The target is a retropepsin-like domain-containing protein from a Riflebacteria bacterium: MRDELPTIRAAVRGPLGRVKLTRVVVDSGSSMTIMDSGFAASIDLTADRACGDSRIRGPTGPSLGYRIIAPTIGVLGRILADHEIRVHDLTEDMEIDGVIGMDVLGRGKLILDTPEHTVEFHWK

The starting design was a 73-residue minibinder: NDKEKIKKYLKKMEKILSKKKLTEDDFEKLFEILDQFLKSGSKMGKMIWEAFFEKIIRRLIKQLWENKKVKIQ

Predicted structure:
Amino acid sequence: MRDELPTIRAAVRGPLGRVKLTRVVVDSGSSMTIMDSGFAASIDLTADRACGDSRIRGPTGPSLGYRIIAPTIGVLGRILADHEIRVHDLTEDMEIDGVIGMDVLGRGKLILDTPEHTVEFHWK
Amino acid sequence: NDKEKIKKYLKKMEKILSKKKLTEDDFEKLFEILDQFLKSGSKMGKMIWEAFFEKIIRRLIKQLWENKKVKIQ
């Protein structure tokens, strides 16, 4: 089940210019895009630069994190500028750097083809 | 000193970018080089970063998402 989550690559740029490639899950069940705290810290998206608090419900209870502006997110064939994300500790079980949520996915048509093992996205 | 270091990194970056298709490792190397331009603290390093950043990331996004579809695991 967890090994079959739709995972794609994205690029994220932090406030000091550092860019890293990521592995993110496409999750229409998440209202917001979330990055792992370890990954976020590695590109200077740290709590001291946060624009607000964030709280989400995790599998083991509430998760506390923060909201922060990512200067660049390259994902699904586009570059998103100054995109607000949430930063939380993600579970070790997923081996992912983040989750792309409906804040992004709602801006287009998402097609998940599980028999073909593909993700397709068309921006509006 | 700094000029020679920047010149060396610029040559390395241009060589990688001359390839027809870049691997993920190639892009990681390019981003590491871009980081070195920023860490140099020099005006020249920053100018080079600004000149190449968008080119590199646009090329990455195009290669990762060529047909608006990707194979998942």
């Amino acid at each position: 089940m967890r090994d079959e989550l739709p995972t794609i690559r994205a690029a994220v740029r932090g406030p000091l210019g550092r860019v890293k490639l990521t592995r993110v899950v496409v999750d229409s069940g998440s209202s917001m895009t979330i990055m792992d705290s370890g990954f976020a810290a590695s590109i200077d998206l740290t709590a001291d630069r946060a624009c607000g608090d964030s709280r989400i419900r995790g599998p083991t209870g509430p998760s506390l994190g923060y909201r922060i502006i990512a200067p660049t997110i390259g994902v699904l064939g586009r570059i998103l500028a100054d995109h607000e994300i949430r930063v939380h500790d993600l579970t070790e079980d997923m081996e992912i750097d983040g989750v792309i949520g409906m804040d992004v996915l709602g801006r287009g048509k998402l097609i998940l083809d599980t028999p073909e093992h593909t993700v397709e996205f068309h921006w509006k | 000193n700094d000029k020679e270091k920047i010149k060396k990194y610029l040559k390395k970056m241009e060589k990688i970018l001359s390839k027809k298709k870049l691997t993920e490792d190639d892009f990681e190397k390019l981003f590491e080089i871009l980081d070195q331009f920023l860490k140099s603290g020099s005006k020249m390093g920053k100018m080079i970063w600004e000149a190449f950043f968008e080119k590199i990331i646009r090329r990455l996004i195009k290669q990762l998402w060529e047909n608006k579809k990707v194979k998942i695991q």

The site was mostly strands and loops. The binder's second and third helices covered the target's hydrophobic Val19, Leu21 and Ile79 and its exposed Gly17, Gly74 and Gly77, with target Arg9, Arg13 and Arg18 close by. The binder's tail ran along the target strand from His117 to Phe121, pairing backbone to backbone. All structures and binding effects here are computed estimates that only experiments could confirm.

Round 1 tried R58L+I72Q. Binder Arg58 had rested on target Ile79, while Ile72 touched target Pro6, His117, Thr118 and Val119 and shared a backbone hydrogen bond with His117. The pair likely left complex formation unaffected, and the starting design remained the baseline. Leu58 still reached Ile79, but Gln72 only grazed Thr118 and Val119. The lost contacts suggested that a large hydrophobic residue at 72 was dispensable.

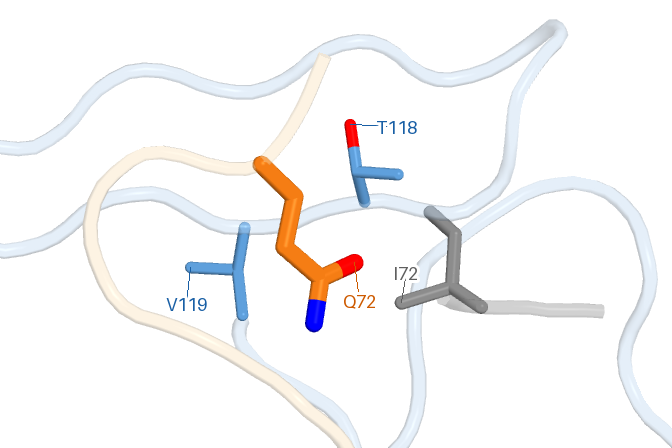
I72Q near target Thr118 and Val119, with the old binder laid onto the new pose, the old side chain gray, the new one orange and target residues blue. Here and below, any dashes link polar atoms that lie close in one sampled model; some don't hold up in repeat predictions, and the text doesn't count them.

Round 2 tested E24R+K71G. Binder Glu24 had formed a salt bridge with target Arg9 and touched Leu21; Lys71 hydrogen-bonded to the backbone of target Glu116 and leaned on His117. With both changes, the complex was predicted to be far less stable. Neither new residue could be placed reliably. Arg24 may have repelled Arg9, or the flexible glycine may have loosened the binder's strand.

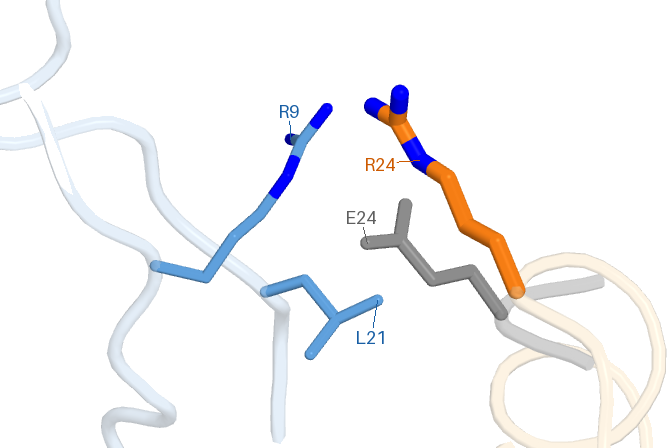
E24R beside target Arg9 and Leu21.

Round 3 made I61V, in the third helix, where isoleucine had sat against target Gly74 and Gly77. Basically, the change pushed predicted binding upward, and it entered the baseline. Val61 kept those contacts and added target Arg78 and Ile79, although binder Leu64 left target Arg9. Glycines leave the target's backbone exposed, and a slightly shorter side chain probably let the helix settle against it.

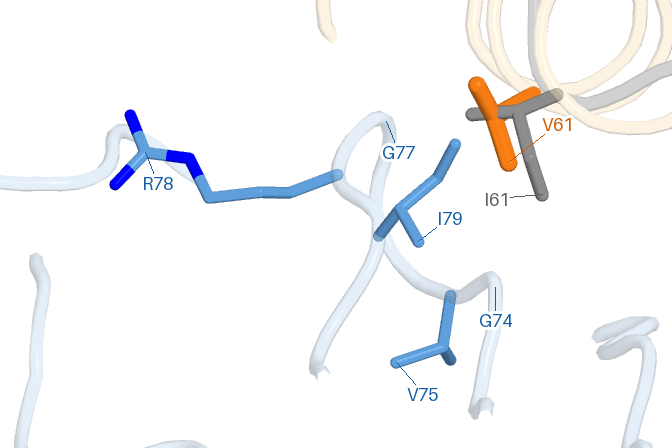
I61V among target Gly74, Val75, Gly77, Arg78 and Ile79.

Round 4 changed the binder's C-terminal residue with Q73S. The glutamine had made no lasting contact with the target. Relative to the baseline, the change seemed to leave predicted complex formation unaffected, and it was not retained. Serine found no steady partner either, which probably explains the lack of effect.

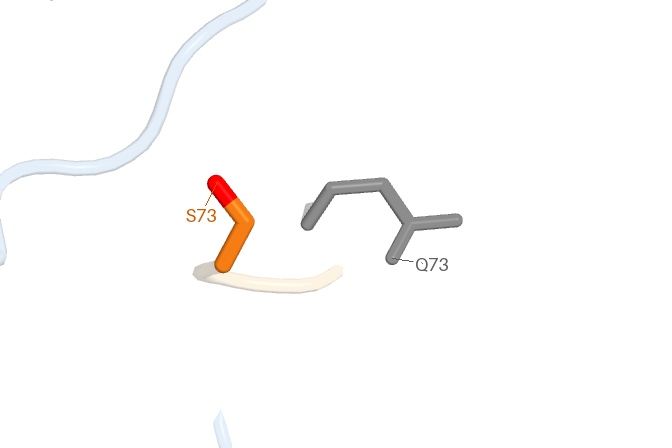
Q73S, with no target residue near enough to draw.

Round 5 combined I72A+Q73S. Binder Ile72 still lay against target Pro6 and His117 through Val119, and Gln73 was free. This variant was a keeper, predicted to bind better, and became the baseline. Ala72 preserved the Pro6 contact and the His117 backbone bond, while Ser73 gained a backbone hydrogen bond with target Thr7. Since Q73S alone had been neutral, the alanine appeared necessary for the gain, perhaps making room for the tail to reach Thr7.

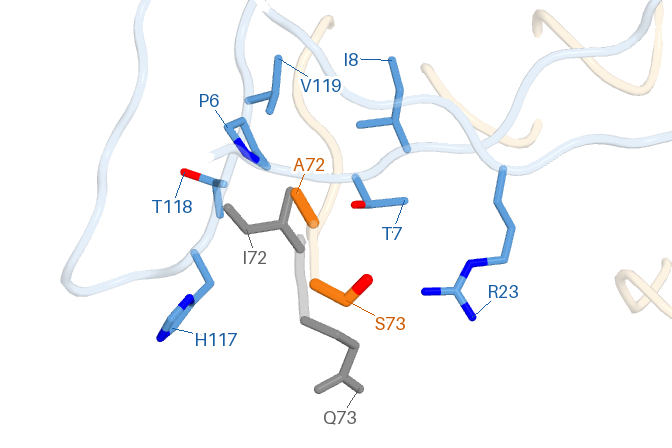
I72A+Q73S near target Pro6, Thr7, Arg23 and His117 through Val119.

Round 6 introduced E28R+L38F into the second helix. In the baseline, binder Glu28 formed a salt bridge with target Arg9 and touched Leu21, and Leu38 covered target Gly17. Predicted binding afterward was sharply reduced, so both were discarded. Arg28 only brushed Leu21, while Phe38 contacted target Leu16 and Gly17. Charge reversal near Arg9 was a plausible cause, though the bulkier ring could also have contributed.

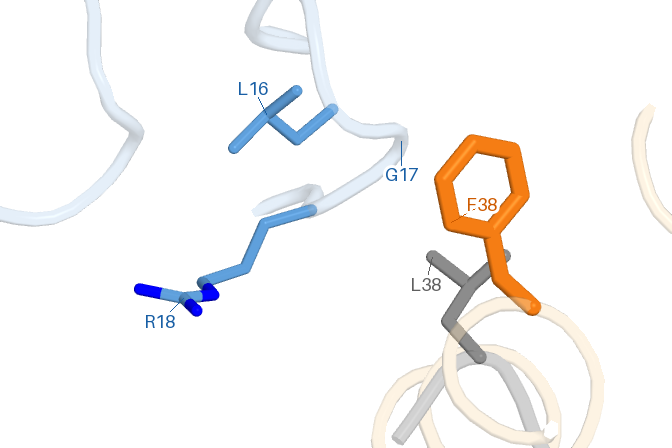
L38F beside target Leu16, Gly17 and Arg18.

Round 7 paired E28P+K68R, replacing the same glutamate and a binder lysine that touched target His122 and shared a backbone hydrogen bond with Phe121. The pair likely disfavored complex formation, and by a wide margin. Neither new residue held a steady contact, and binder Trp65 lost target Ile8 and Val119. Proline may have distorted the helix as well as removing the salt bridge, but its effect could not be separated from the arginine's.

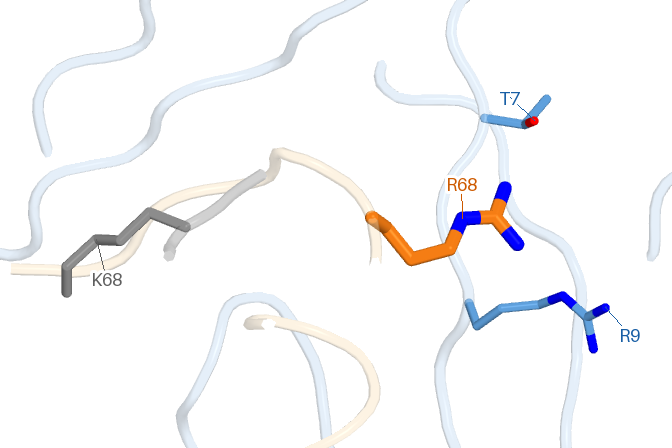
K68R with target Thr7 and Arg9, the old binder laid onto the new pose.

Round 8 made L60F, at a third-helix leucine that had touched only target Leu21. With phenylalanine there, the complex was expected to be more stable, and the change was carried forward. The ring spanned target Arg9, Ala10, Ala11 and Leu21. Binder Phe31 also gained target Ala11 and Leu21, and binder Trp49 hydrogen-bonded to the backbone of target Gly17. The ring probably filled space left open above the small alanines.

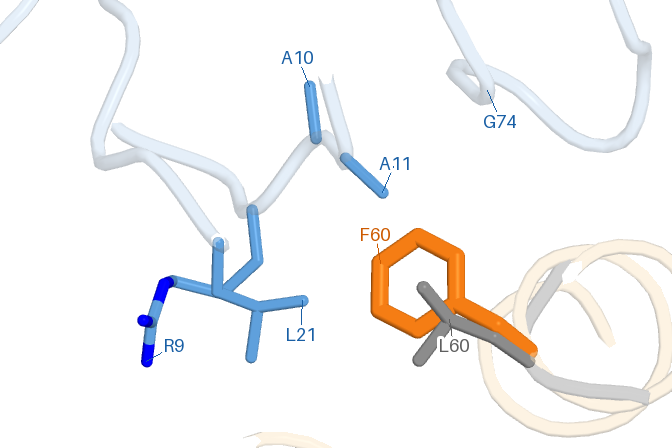
L60F among target Arg9, Ala10, Ala11, Leu21 and Gly74.

Round 9 tested E28L+F53D. Binder Glu28 still paired with target Arg9, and Phe53 lay across target Arg13, Val19 and Thr72. Together the changes pushed predicted binding steeply downward and were dropped. Leu28 touched Leu21 without the salt bridge. Asp53 formed its own salt bridge with Arg13 but left Val19 and Thr72, and binder Trp49 lost its Arg13 contact and Gly17 bond. A new charge pair apparently could not repay these losses, though either change may have been responsible.

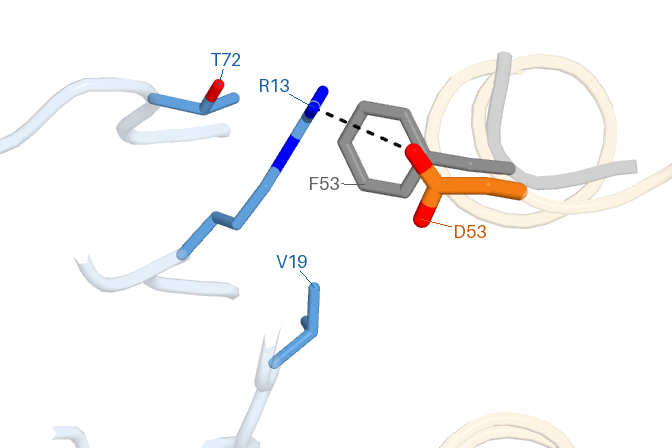
F53D beside target Arg13, Val19 and Thr72.

Round 10 tried D35N+W65F. Binder Asp35 had formed a salt bridge with target Arg18; Trp65 hydrogen-bonded to the backbone of target Leu76 and touched Leu76, Gly77, Val119 and Phe121. Relative to the baseline, the pair seemed to favor complex formation in the model, and both were adopted. Asn35 stayed against Arg18 and hydrogen-bonded to the backbone of target Val19, which binder Leu34 now touched. Phe65 kept only Leu76 and Gly77. Asparagine's amide can donate a hydrogen bond where aspartate cannot, which may have helped, but neither change was tested alone.

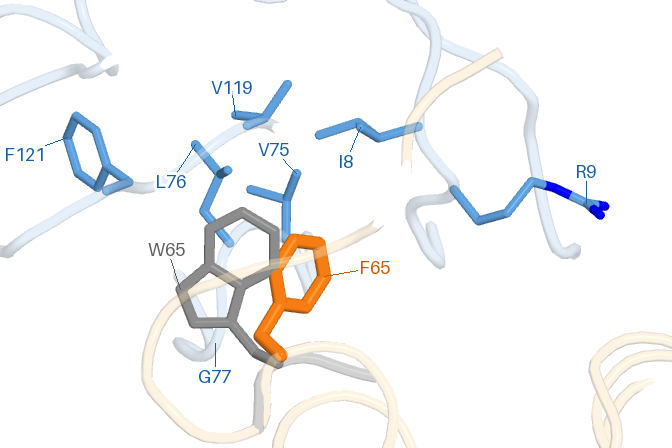
W65F near target Ile8, Leu76, Gly77, Val119 and Phe121.

Round 11 made N35M, replacing the asparagine that linked the binder to target Arg18 and the Val19 backbone. The variant was predicted to bind worse and was dropped. Met35 still lay along Arg18, but the hydrogen bond disappeared, as did binder Leu34's contact with Val19. This suggested that the position benefited from a polar group able to engage the target's backbone.

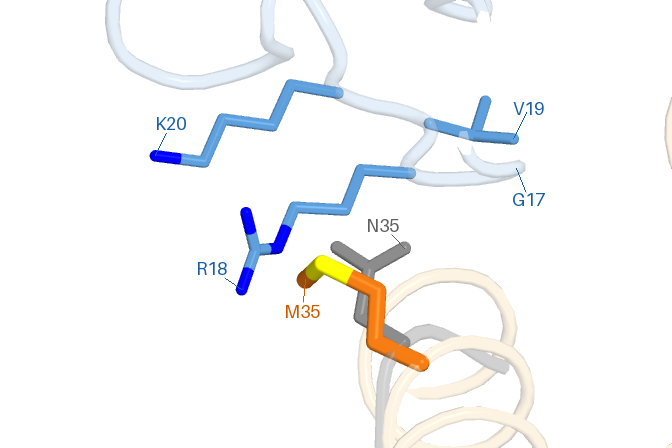
N35M beside target Gly17, Arg18, Val19 and Lys20.

Round 12 tested I57M, at a third-helix residue that had rested on target Ile79. Predicted binding afterward was essentially unchanged, so isoleucine stayed. Met57 reached target Ala11 and Thr72 as well as Ile79, and binder Leu64 regained target Arg9. The added contacts may have been offset by the cost of ordering a more flexible side chain.

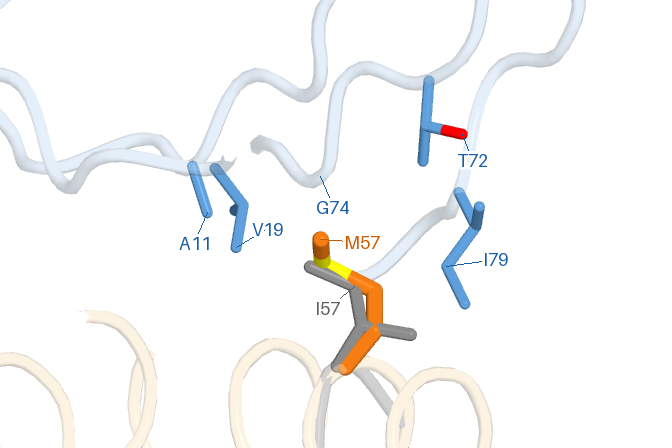
I57M among target Ala11, Val19, Thr72, Gly74 and Ile79.

Round 13 made K68G, in the loop before the binder's strand, where lysine had touched target His122 and bonded to the Phe121 backbone. The change likely left complex formation unaffected and was not kept. Gly68 lost His122 but preserved the backbone bond, suggesting that the lysine side chain contributed little.

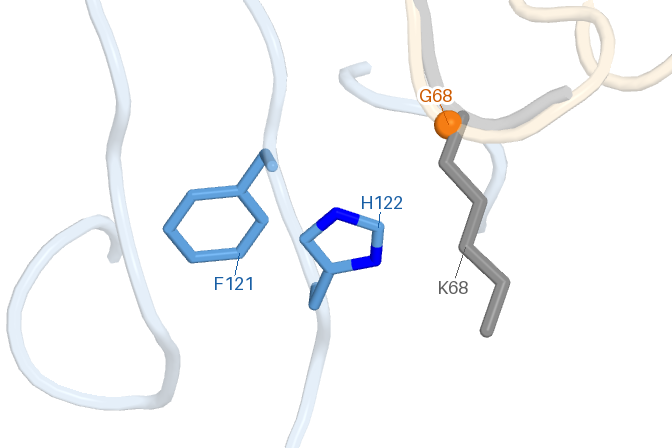
K68G beside target Phe121 and His122.

Round 14 combined K46R+K68G, again removing the side chain next to target His122 and also replacing binder Lys46, which had no consistent target partner. With both, the complex was expected to be about as stable as before, and the baseline stood. Gly68 again held the Phe121 bond. Arg46 remained unengaged, so this conservative swap probably had little to act on.

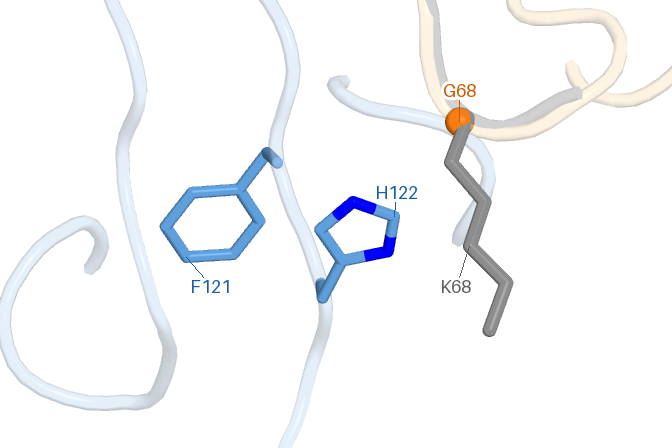
K68G, made together with K46R, next to target Phe121 and His122.

Round 15 introduced V61Y+A72N. Binder Val61 had fitted against target Gly74, Gly77 and Ile79, and Ala72 against target Pro6 and the His117 backbone. The pair pushed predicted binding far downward and was discarded. Tyr61 hydrogen-bonded to the Gly74 backbone but lost Ile79, while Asn72 added a hydrogen bond to target Thr7. Binder Phe31 and Leu34 lost target Ala11 and Val19, respectively. The large tyrosine may have propped the helices away from the surface, though the asparagine could not be cleared.

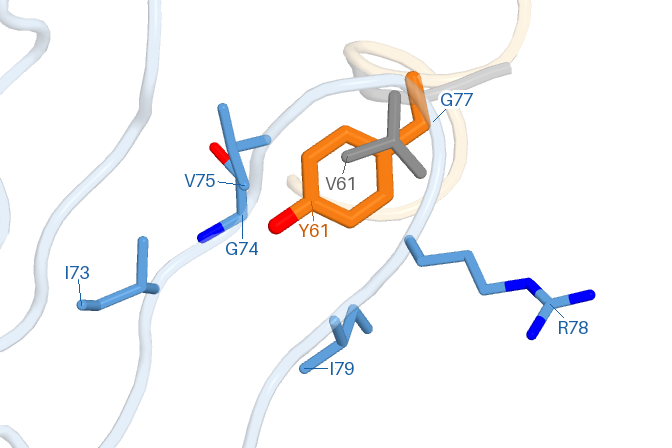
V61Y near target Gly74, Gly77, Arg78 and Ile79.

Round 16 tried R58Y+F60W. Binder Arg58 had by now only skimmed target Ile79, while Phe60 covered target Arg9 through Ala11 and Leu21. Relative to the baseline, the pair seemed to disfavor complex formation in the model and was set aside. Tyr58 settled on Ile79 and Trp60 extended to target Gly74, but binder Leu34 lost target Val19. The added bulk may have shifted the helices, although the contacts did not clearly explain the decline.

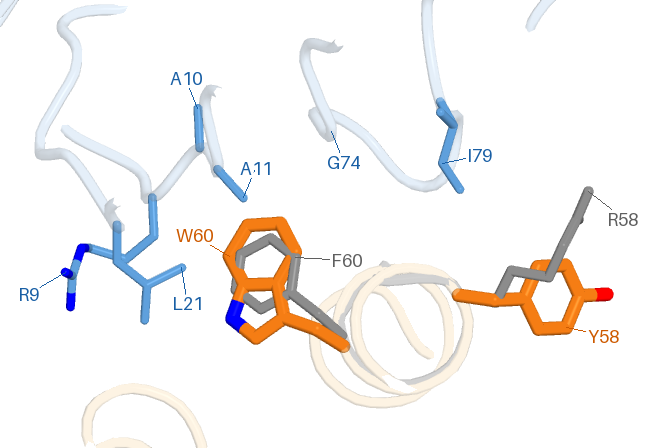
R58Y+F60W near target Arg9, Ala10, Ala11, Leu21, Gly74 and Ile79.

Round 17 tested E24P+E28Q. Binder Glu24 held the salt bridge with target Arg9, whereas Glu28 now made only glancing contact with target Arg9 and Leu21. The variant brought no predicted gain or loss and was not adopted. Pro24 brushed both target residues, and Gln28 only Leu21. The salt bridge therefore appeared dispensable in this baseline, and proline was perhaps tolerated because position 24 lies at the start of its helix.

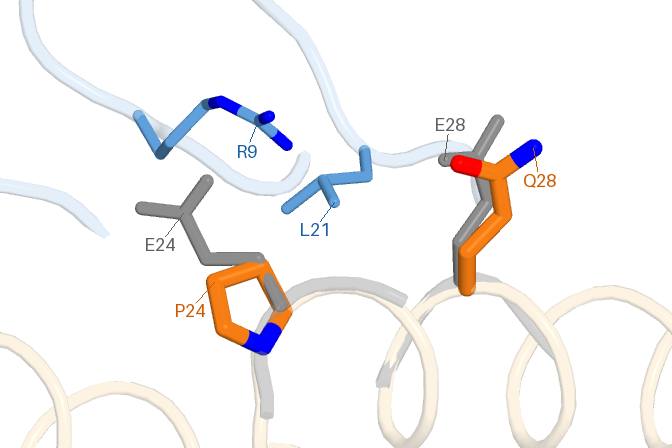
E24P+E28Q beside target Arg9 and Leu21.

Round 18 made K71R+A72E. Binder Lys71 had bonded to the backbone of target Glu116 and touched Thr118, and Ala72 still met target Pro6 and His117. Predicted binding afterward was about the same, leaving the baseline in place. Arg71 kept the Glu116 bond but lost Thr118, while Glu72 retained alanine's interactions and also leaned on His117. The preserved hydrogen bonds probably mattered more than side-chain identity.

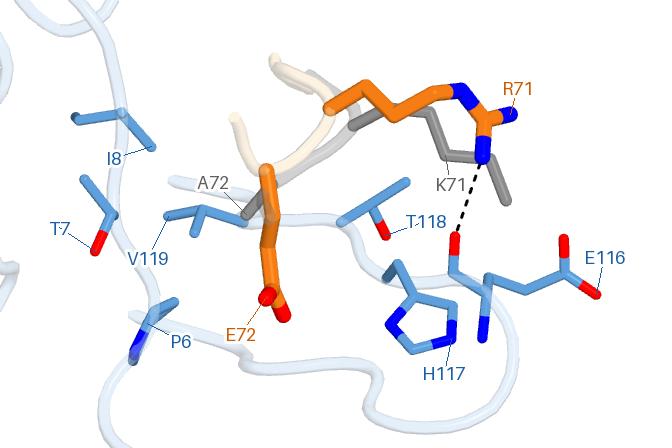
K71R+A72E near target Pro6 and Glu116 through Val119.

The best design was the one from round 10, carrying D35N+L60F+I61V+W65F+I72A+Q73S. It had a confidently modelled interface and was predicted to bind far better than the start: NDKEKIKKYLKKMEKILSKKKLTEDDFEKLFEILNQFLKSGSKMGKMIWEAFFEKIIRRFVKQLFENKKVKAS

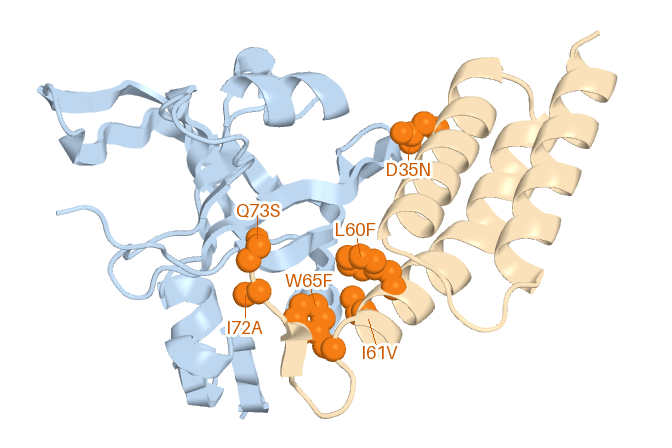
The final complex, with the target pale blue, the binder pale orange and side chains that differ from the start shown as orange spheres.

Against this target, the predictions favored hydrophobic side chains sized to the surface: phenylalanine at binder position 60 over target Ala10, Ala11 and Leu21, and a compact valine at 61 against target Gly74 and Gly77. Binder Phe31, Leu34, Trp49 and Phe53 covered the region around target Arg13, Gly17 and Val19, with Phe65 on target Leu76. Position 35 did best with an asparagine that bonded to the target's Val19 backbone, and position 57 accepted isoleucine or methionine.

The binder's tail, from 68 to 73, appeared to rely mainly on backbone hydrogen bonds to target Phe121, Val119, His117 and Thr7. Alanine at 72 with serine at 73 was favored, though glutamate at 72 was tolerated.

The predictions argued against methionine at 35 and, on evidence from paired changes only, against arginine at 24 or 28 near target Arg9, proline or leucine at 28, aspartate at 53, glycine at 71, and oversized rings at 60 or 61. Extra contacts or a new salt bridge did not by themselves improve predicted binding.